# Nanobody substitutions against a LysR family transcriptional regulator

The target is a bacterial LysR family transcriptional regulator.

Target sequence: MRLRYIELFHAVLSTGSLTGAANLLNISQPAASKALQQAESHLGFPLFSRVRGRLQPTQQALLMRHHIDRIMQEMYDLQRLSANITRPE

Starting nanobody, numbered sequentially along its chain: QVQLQESGGGLVQAGGSLRLSCAVSGSVSSIIIMDWYRQAPGKQRELVASLLSNGVTNYADSVKGRFTITRDNAKNTVYLQMNSLKPEDTAVYYCHAFDISYRSRPRGGFYWGQGTQVTVSS

Structure prediction before any mutation:
């Protein structure tokens, strides 16, 4: 499991689309699509499916949701700590 | 900053209904996900329902067809309508929100309410 897969999963969940996720991560939509396919291949199950034209998380993805959110929160906390350590005086 | 306050929990018999409320205060414009989680004793916290700012909803299979997440923008309140309740639904229910402001500043965040107990008796 790579951190970039977790960030991508969270971005797609947060925005409901690959386009929105790509914008959030400052990458192209084809790059976001490829990264999602790589994440699903690595995991061995789909994280999203299309239902009536909308991207929906799978039940497996929903089971992971709490852990994904905790990882993202810890990343934010680390970034805040890092910024405070290096702040100009 | 965002604060979440749950209400509406209680004791109900199997087959009954409850509606949970989550009042949201503070800046709501950068909140893009509102969720309900639940945690039963001895179990991990699990996602029950999710509502994105674009109107997309997602539900755990265990609650599909029985629970409905909705939003009242005028009241800044998110609801979880819980019908056909089962003893397995007994848990503390938590409101949860994601604020996407981290893209425009070094901070972003996830916010939790304090939880409301739902007990379903057989």
């Amino acid at each position: 499991m790579r951190l970039r897969y977790i960030e991508l999963f969270h971005a797609v969940l947060s925005t409901g689309s690959l386009t929105g996720a790509a914008n959030l991560l400052n990458i192209s939509q084809p790059a976001a699509s490829k990264a999602l396919q790589q994440a699903e291949s690595h995991l061995g199950f789909p994280l999203f499916s299309r239902v009536r034209g909308r991207l929906q998380p799978t039940q497996q993805a929903l089971l992971m949701r709490h852990h994904i959110d905790r990882i993202m929160q810890e990343m934010y906390d680390l970034q805040r700590l890092s910024a405070n350590i290096t702040r100009p005086e | 900053q965002v604060q979440l306050q749950e209400s509406g929990g209680g004791l109900v018999q199997a087959g009954g209904s409850l509606r949970l409320s989550c009042a949201v205060s503070g800046s709501v414009s950068s909140i893009i996900i509102m969720d309900w989680y639940r945690q039963a004793p001895g179990k991990q916290r699990e996602l029950v329902a999710s509502l994105l700012s674009n109107g997309v909803t997602n539900y755990a299979d265990s609650v599909k067809g029985r629970f409905t997440i909705t939003r009242d923008n005028a009241k800044n309140t998110v609801y979880l309508q819980m019908n056909s309740l089962k003893p397995e639904d007994t848990a503390v229910y938590y409101c949860h929100a994601f604020d996407i402001s981290y893209r425009s500043r070094p901070r972003g965040g996830f916010y939790w309410g304090q939880g409301t107990q739902v007990t379903v008796s057989s």

All structures and outcomes here are computed predictions, and none has been confirmed by experiment.

## Phe110Asn

Q: What happens when the nanobody's CDR3 residue Phe110 becomes a smaller, polar asparagine?

A: Computed binding is about the same, so the starting design remains the baseline. Phe110 lies against target His10, Asp69, Met72, Gln73 and Tyr76. Asn110 keeps the Asp69 contact and adds backbone-mediated hydrogen bonds with Asp69 and Gln73, which may offset the lost packing.

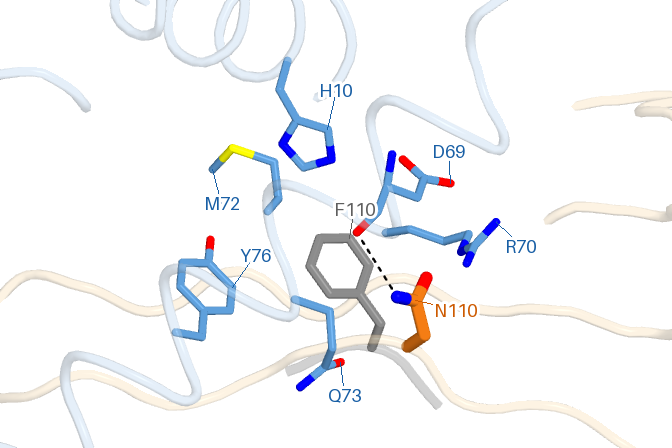
Phe110Asn, with the old side chain gray, the new one orange and target residues, including His10, Asp69 and Gln73, blue. The close-ups each come from a single predicted structure, whose polar contacts are dashed; the text goes by what most predictions agree on, which may be fewer bonds.

## Ser50Asp

Q: How does a negative charge at CDR2 position 50 fare?

A: Predicted binding is much weaker. Ser50 only grazes target Arg65, and the mutant cannot be placed reliably on the target. A salt bridge might seem available, but binder Asp35 already pairs with Arg65, so a second carboxylate may crowd like charges together.

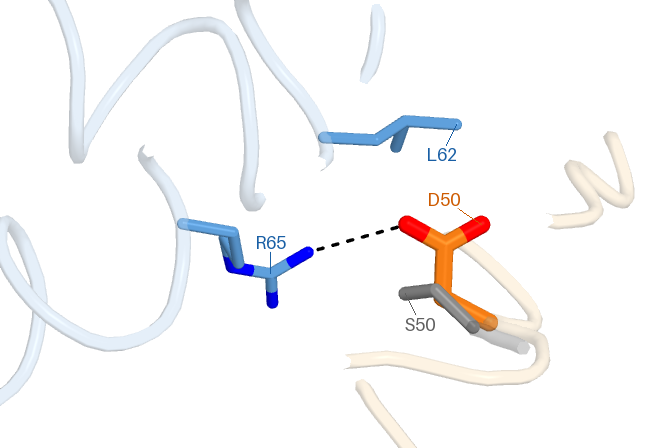
Ser50Asp beside target Leu62 and Arg65.

## Phe110His

Q: What does histidine, a polar ring, do at CDR3 position 110?

A: Computed binding goes down sharply. No dependable binding arrangement replaces phenylalanine's broad contact with the target helices. Since asparagine is tolerated here, neither polarity nor loss of the phenyl ring alone explains the result.

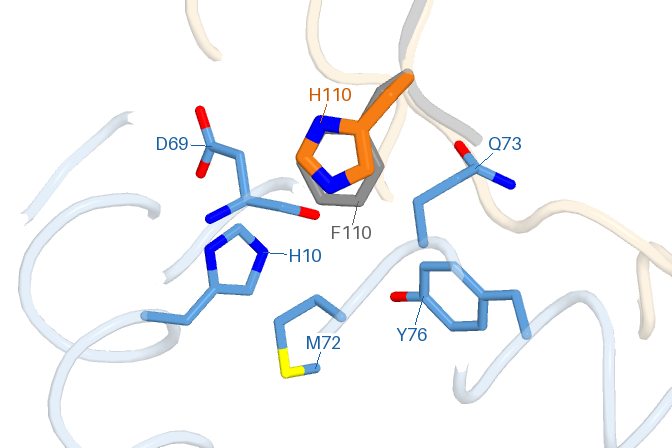
Phe110His, overlaid on the baseline pose, with target His10, Met72 and Tyr76.

## Leu52Phe

Q: What follows when Leu52 in CDR2 becomes aromatic?

A: The substitution is computed to be unfavorable. Leu52 rests against target Ser14, whereas the mutant's placement is uncertain. A larger, rigid ring may fit this helix end less well than leucine does.

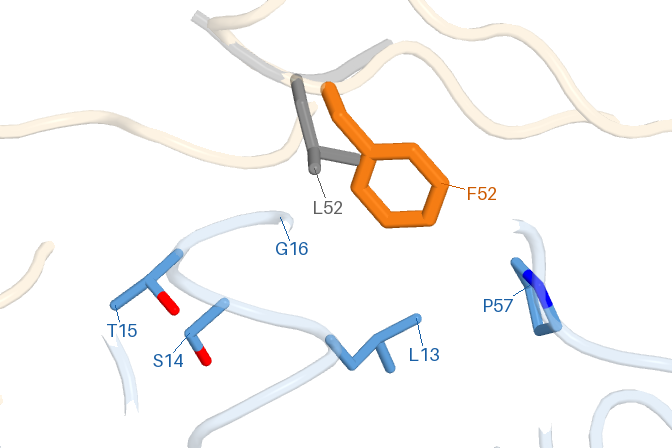
Leu52Phe near target Leu13, Ser14 and Pro57.

## Asp35Glu

Q: What is the effect of lengthening the acidic side chain at CDR1 position 35?

A: The modelled interface deteriorates greatly. Asp35 forms a salt bridge with target Arg65 while lying close to target Asp69, and the mutant has no reliable pose. The extra methylene may misalign the bridge or push the charge toward Asp69.

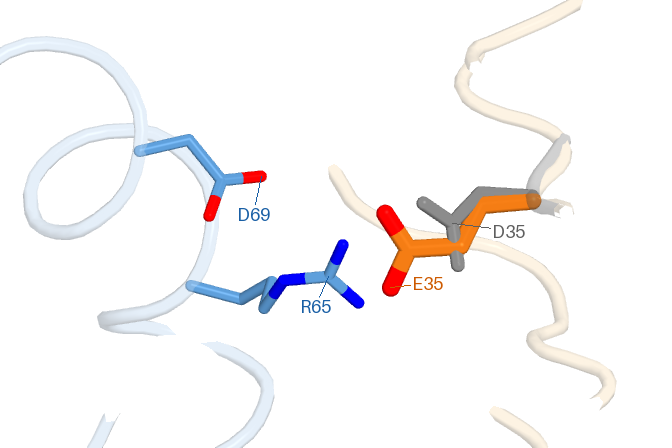
Asp35Glu, overlaid on the baseline pose, with target Arg65 and Asp69.

## Asp35Ser

Q: What if the same CDR1 residue becomes small and neutral?

A: This mutant is strongly disfavored by the calculation, which finds no convincing complex. Serine removes the like charge near target Asp69 but also gives up the salt bridge to target Arg65. Together, the two substitutions suggest that both charge and reach matter here.

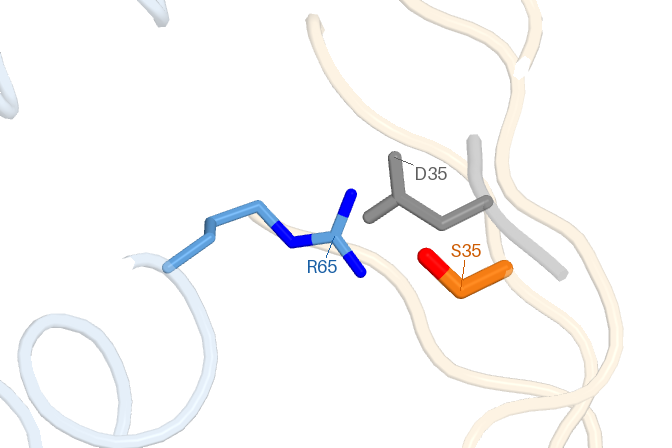
Asp35Ser beside target Arg65.

## Tyr59Phe

Q: What happens when Tyr59 in CDR2 loses its hydroxyl?

A: Predicted binding is essentially unchanged, and the baseline stays. Both residues hydrogen-bond to target Gln59 through their backbone, an interaction that needs no hydroxyl.

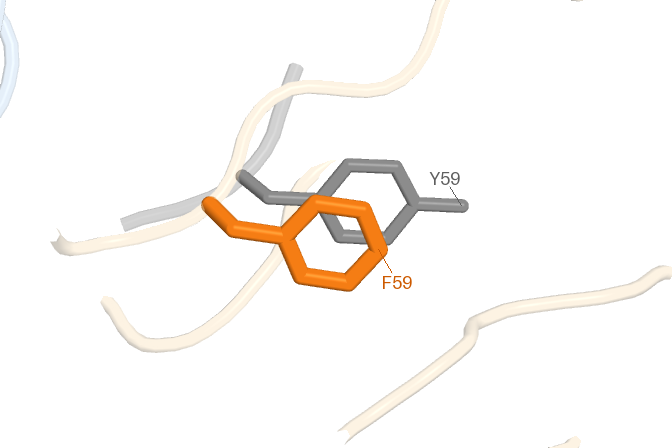
Close-up of Tyr59Phe, with no target residue near enough to draw.

## Tyr59Trp

Q: How does a larger ring fare at this CDR2 position?

A: Computed binding holds about level, so tyrosine is retained. The backbone hydrogen bond to target Gln59 persists, although some contacts shift elsewhere. The choice of aromatic ring seems to matter little when the main chain makes the contact.

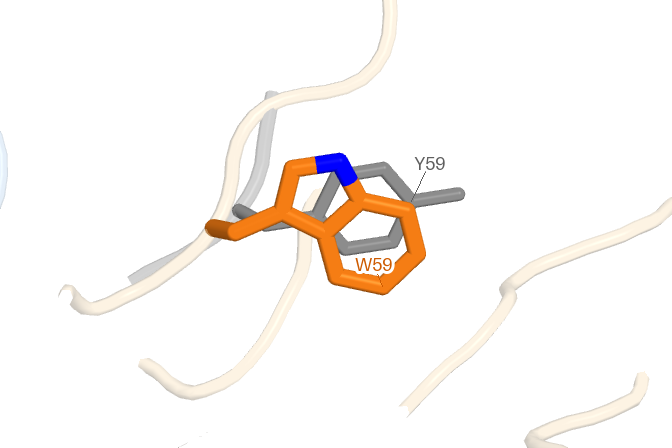
Close-up of Tyr59Trp, with no target residue near enough to draw.

## Leu52Tyr

Q: What does tyrosine do in place of Leu52 in CDR2?

A: Computed binding goes down. Packing moves from target Ser14 to Leu13, and neighboring CDR2 residues gain hydrogen bonds. However, binder Leu47 leaves target Leu62, and hydrogen bonds to target Thr15 and Gln59 are lost. As with phenylalanine, aromatic bulk may disturb how the nanobody sits.

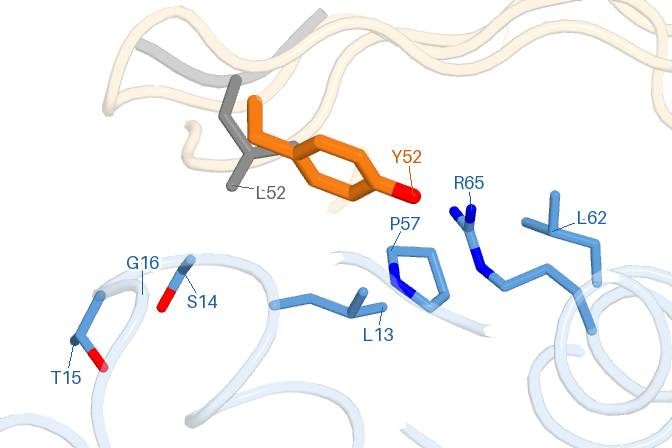
Leu52Tyr among target Leu13, Ser14, Pro57 and Leu62.

## Arg107Tyr

Q: What comes of exchanging Arg107 in CDR3 for a neutral aromatic residue?

A: Predicted binding is stronger, and this mutant becomes the baseline. Arg107 has no consistent partner, while Tyr107 lightly brushes target Tyr76 and Gln79. Binder Leu52 also shifts to target Leu13, and binder Val56 and Asn58 gain packing on target Gln56 and Leu62, respectively. The ring may suit this helical surface, though its light contacts hardly explain the gain alone.

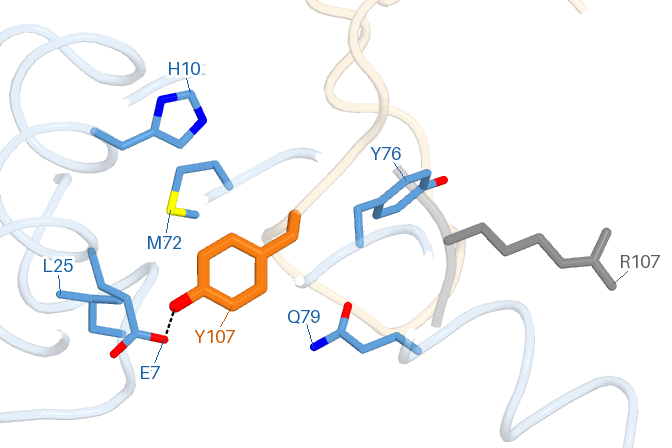
Arg107Tyr, with the earlier binder overlaid on the new pose, near target Glu7, Met72, Tyr76 and Gln79.

## Ile100Tyr

Q: How does tyrosine fare at CDR3 position 100?

A: The modelled interface deteriorates. Ile100 only skims target Ser14 and Leu24, and Tyr100 settles more fully against Leu24. Yet binder Val56 and Asn58 lose their newly acquired packing, so the local gain may come at the expense of CDR2.

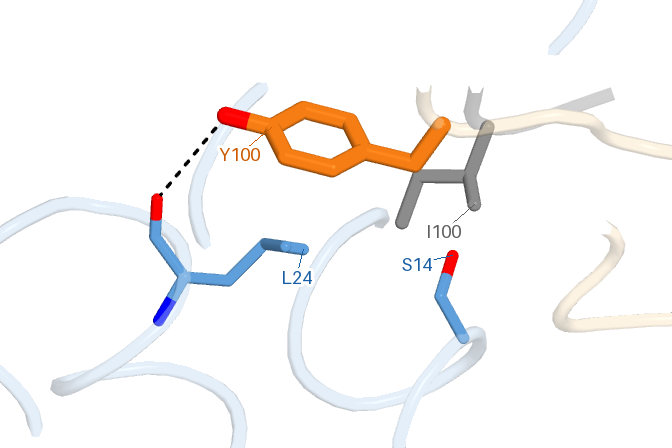
Ile100Tyr beside target Ser14 and Leu24.

## Gly108Ala

Q: What does adding a methyl group at CDR3 position 108 do?

A: Predicted binding is weaker. Gly108 makes marginal contact with target Tyr76 and Arg80, whereas Ala108 packs against Tyr76 and hydrogen-bonds to Arg80 through its backbone. These contacts do not explain the decline, and the loop may need glycine's conformational freedom.

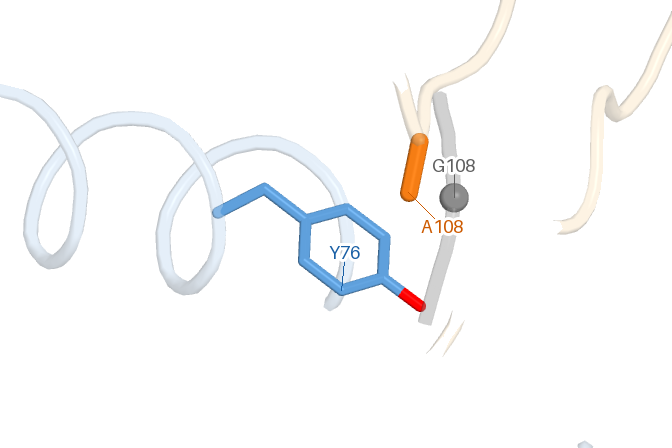
Gly108Ala next to target Tyr76.

## Phe98Tyr

Q: What happens when Phe98 in CDR3 gains a hydroxyl?

A: Computed binding goes down steeply. The ring keeps target His10 and adds Ser14, but binder Leu52, Val56 and His96 lose contact with target Leu13, Gln56 and Asp69, respectively. Accommodating a hydroxyl that gains no hydrogen bond to the target may displace these neighbors.

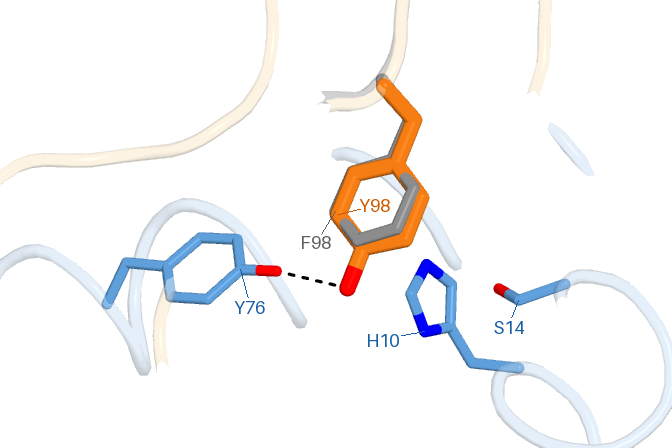
Phe98Tyr with target His10, Ser14 and Tyr76.

## Asn58Ala

Q: What is the effect of trimming Asn58 in CDR2 to alanine?

A: The modelled interface improves greatly, and Asn58Ala joins Arg107Tyr in the baseline. Alanine keeps asparagine's contacts with target Pro57 and Leu62. Binder Thr57 gains a backbone hydrogen bond to target Gln56, and binder Ser53 bonds to the backbone of target Leu13. A methyl group probably suits this nonpolar patch better than an amide and may let CDR2 settle against the target strand.

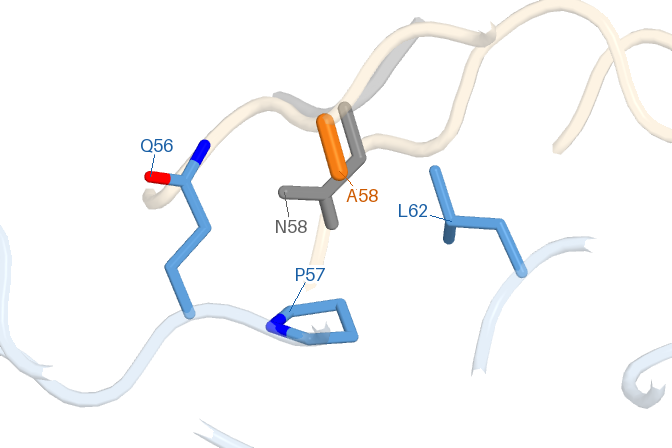
Asn58Ala beside target Gln56, Pro57 and Leu62.

## Gly109Lys

Q: What follows when Gly109 in CDR3 becomes a long, positively charged lysine?

A: Computed binding goes up, and the substitution is carried into the baseline. Gly109 scarcely reaches target Gln73 and Tyr76, while Lys109 lies against Tyr76. Binder Ile100, Ser104 and Pro106 gain packing on target Leu24, Tyr76 and Glu7, respectively, although some other contacts disappear. No salt bridge forms, so the benefit may come from lysine's hydrocarbon stem and a reseated loop.

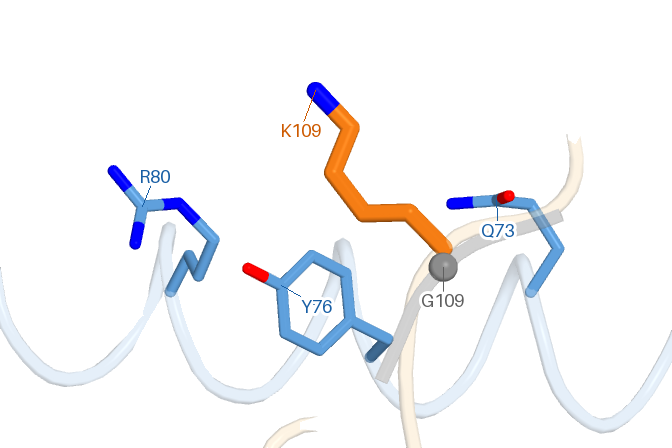
Gly109Lys near target Gln73, Tyr76 and Arg80.

## Tyr107Phe

Q: What happens when Tyr107 in CDR3 loses its hydroxyl?

A: The substitution is computed to be highly unfavorable, so tyrosine stays. In the current baseline, Tyr107 hydrogen-bonds to target Glu7 and nestles against Glu7, Met72, Met75, Tyr76 and Gln79. Phenylalanine keeps the packing but loses the bond, and binder Pro106 loses target Glu7 and Met72. The hydroxyl therefore appears to anchor this part of the loop.

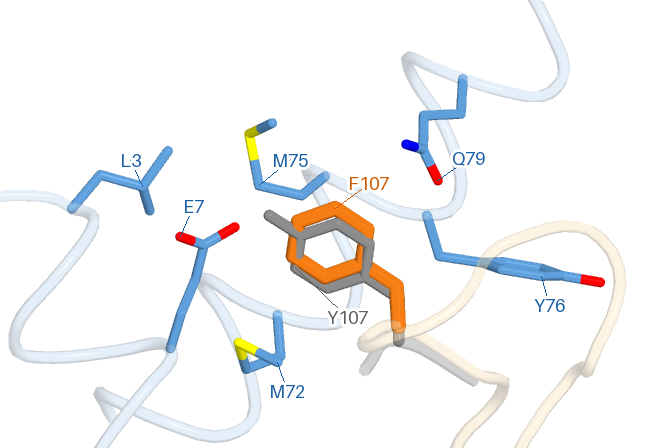
Tyr107Phe among target Glu7, Met72, Met75, Tyr76 and Gln79.

## Asn58Ala + Arg107Tyr + Gly109Lys

The best design combines these substitutions, and its predicted binding is much stronger than that of the starting nanobody.

Final sequence: QVQLQESGGGLVQAGGSLRLSCAVSGSVSSIIIMDWYRQAPGKQRELVASLLSNGVTAYADSVKGRFTITRDNAKNTVYLQMNSLKPEDTAVYYCHAFDISYRSRPYGKFYWGQGTQVTVSS

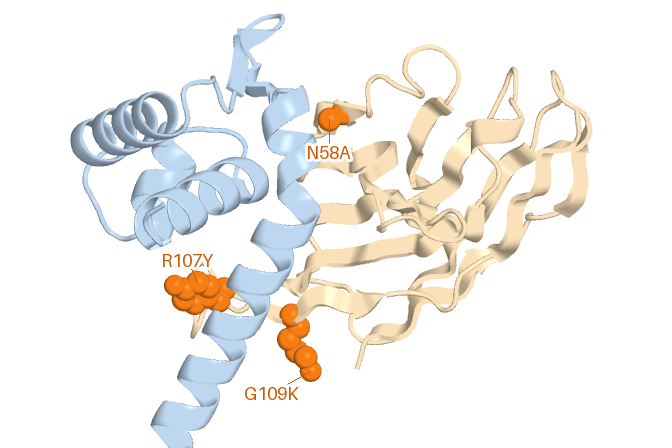
The final complex, with the target pale blue, the binder pale orange and the substituted side chains as orange spheres.

## What this target wants from a binder

The predictions favor a binder with aspartate at position 35 to pair with target Arg65, and a small nonpolar residue at 58 against target Pro57 and Leu62. In CDR3, they favor phenylalanine at 98 on target His10, lysine at 109 along target Tyr76, and tyrosine at 107 to pack on the helices and hydrogen-bond to target Glu7. Framework Tyr37, Leu47, Asp61 and Trp112 also contact the target, but their importance is untested.

Binder position 59 tolerates other aromatic rings, and 110 accepts asparagine but not histidine. The calculation disfavors aromatic residues at 52, tyrosine at 98 or 100, aspartate at 50, glutamate or serine at 35, alanine in place of Gly108, and removal of the Tyr107 hydroxyl. Extra contact at one position does not by itself mean stronger predicted binding, because the rest of the interface can shift with it.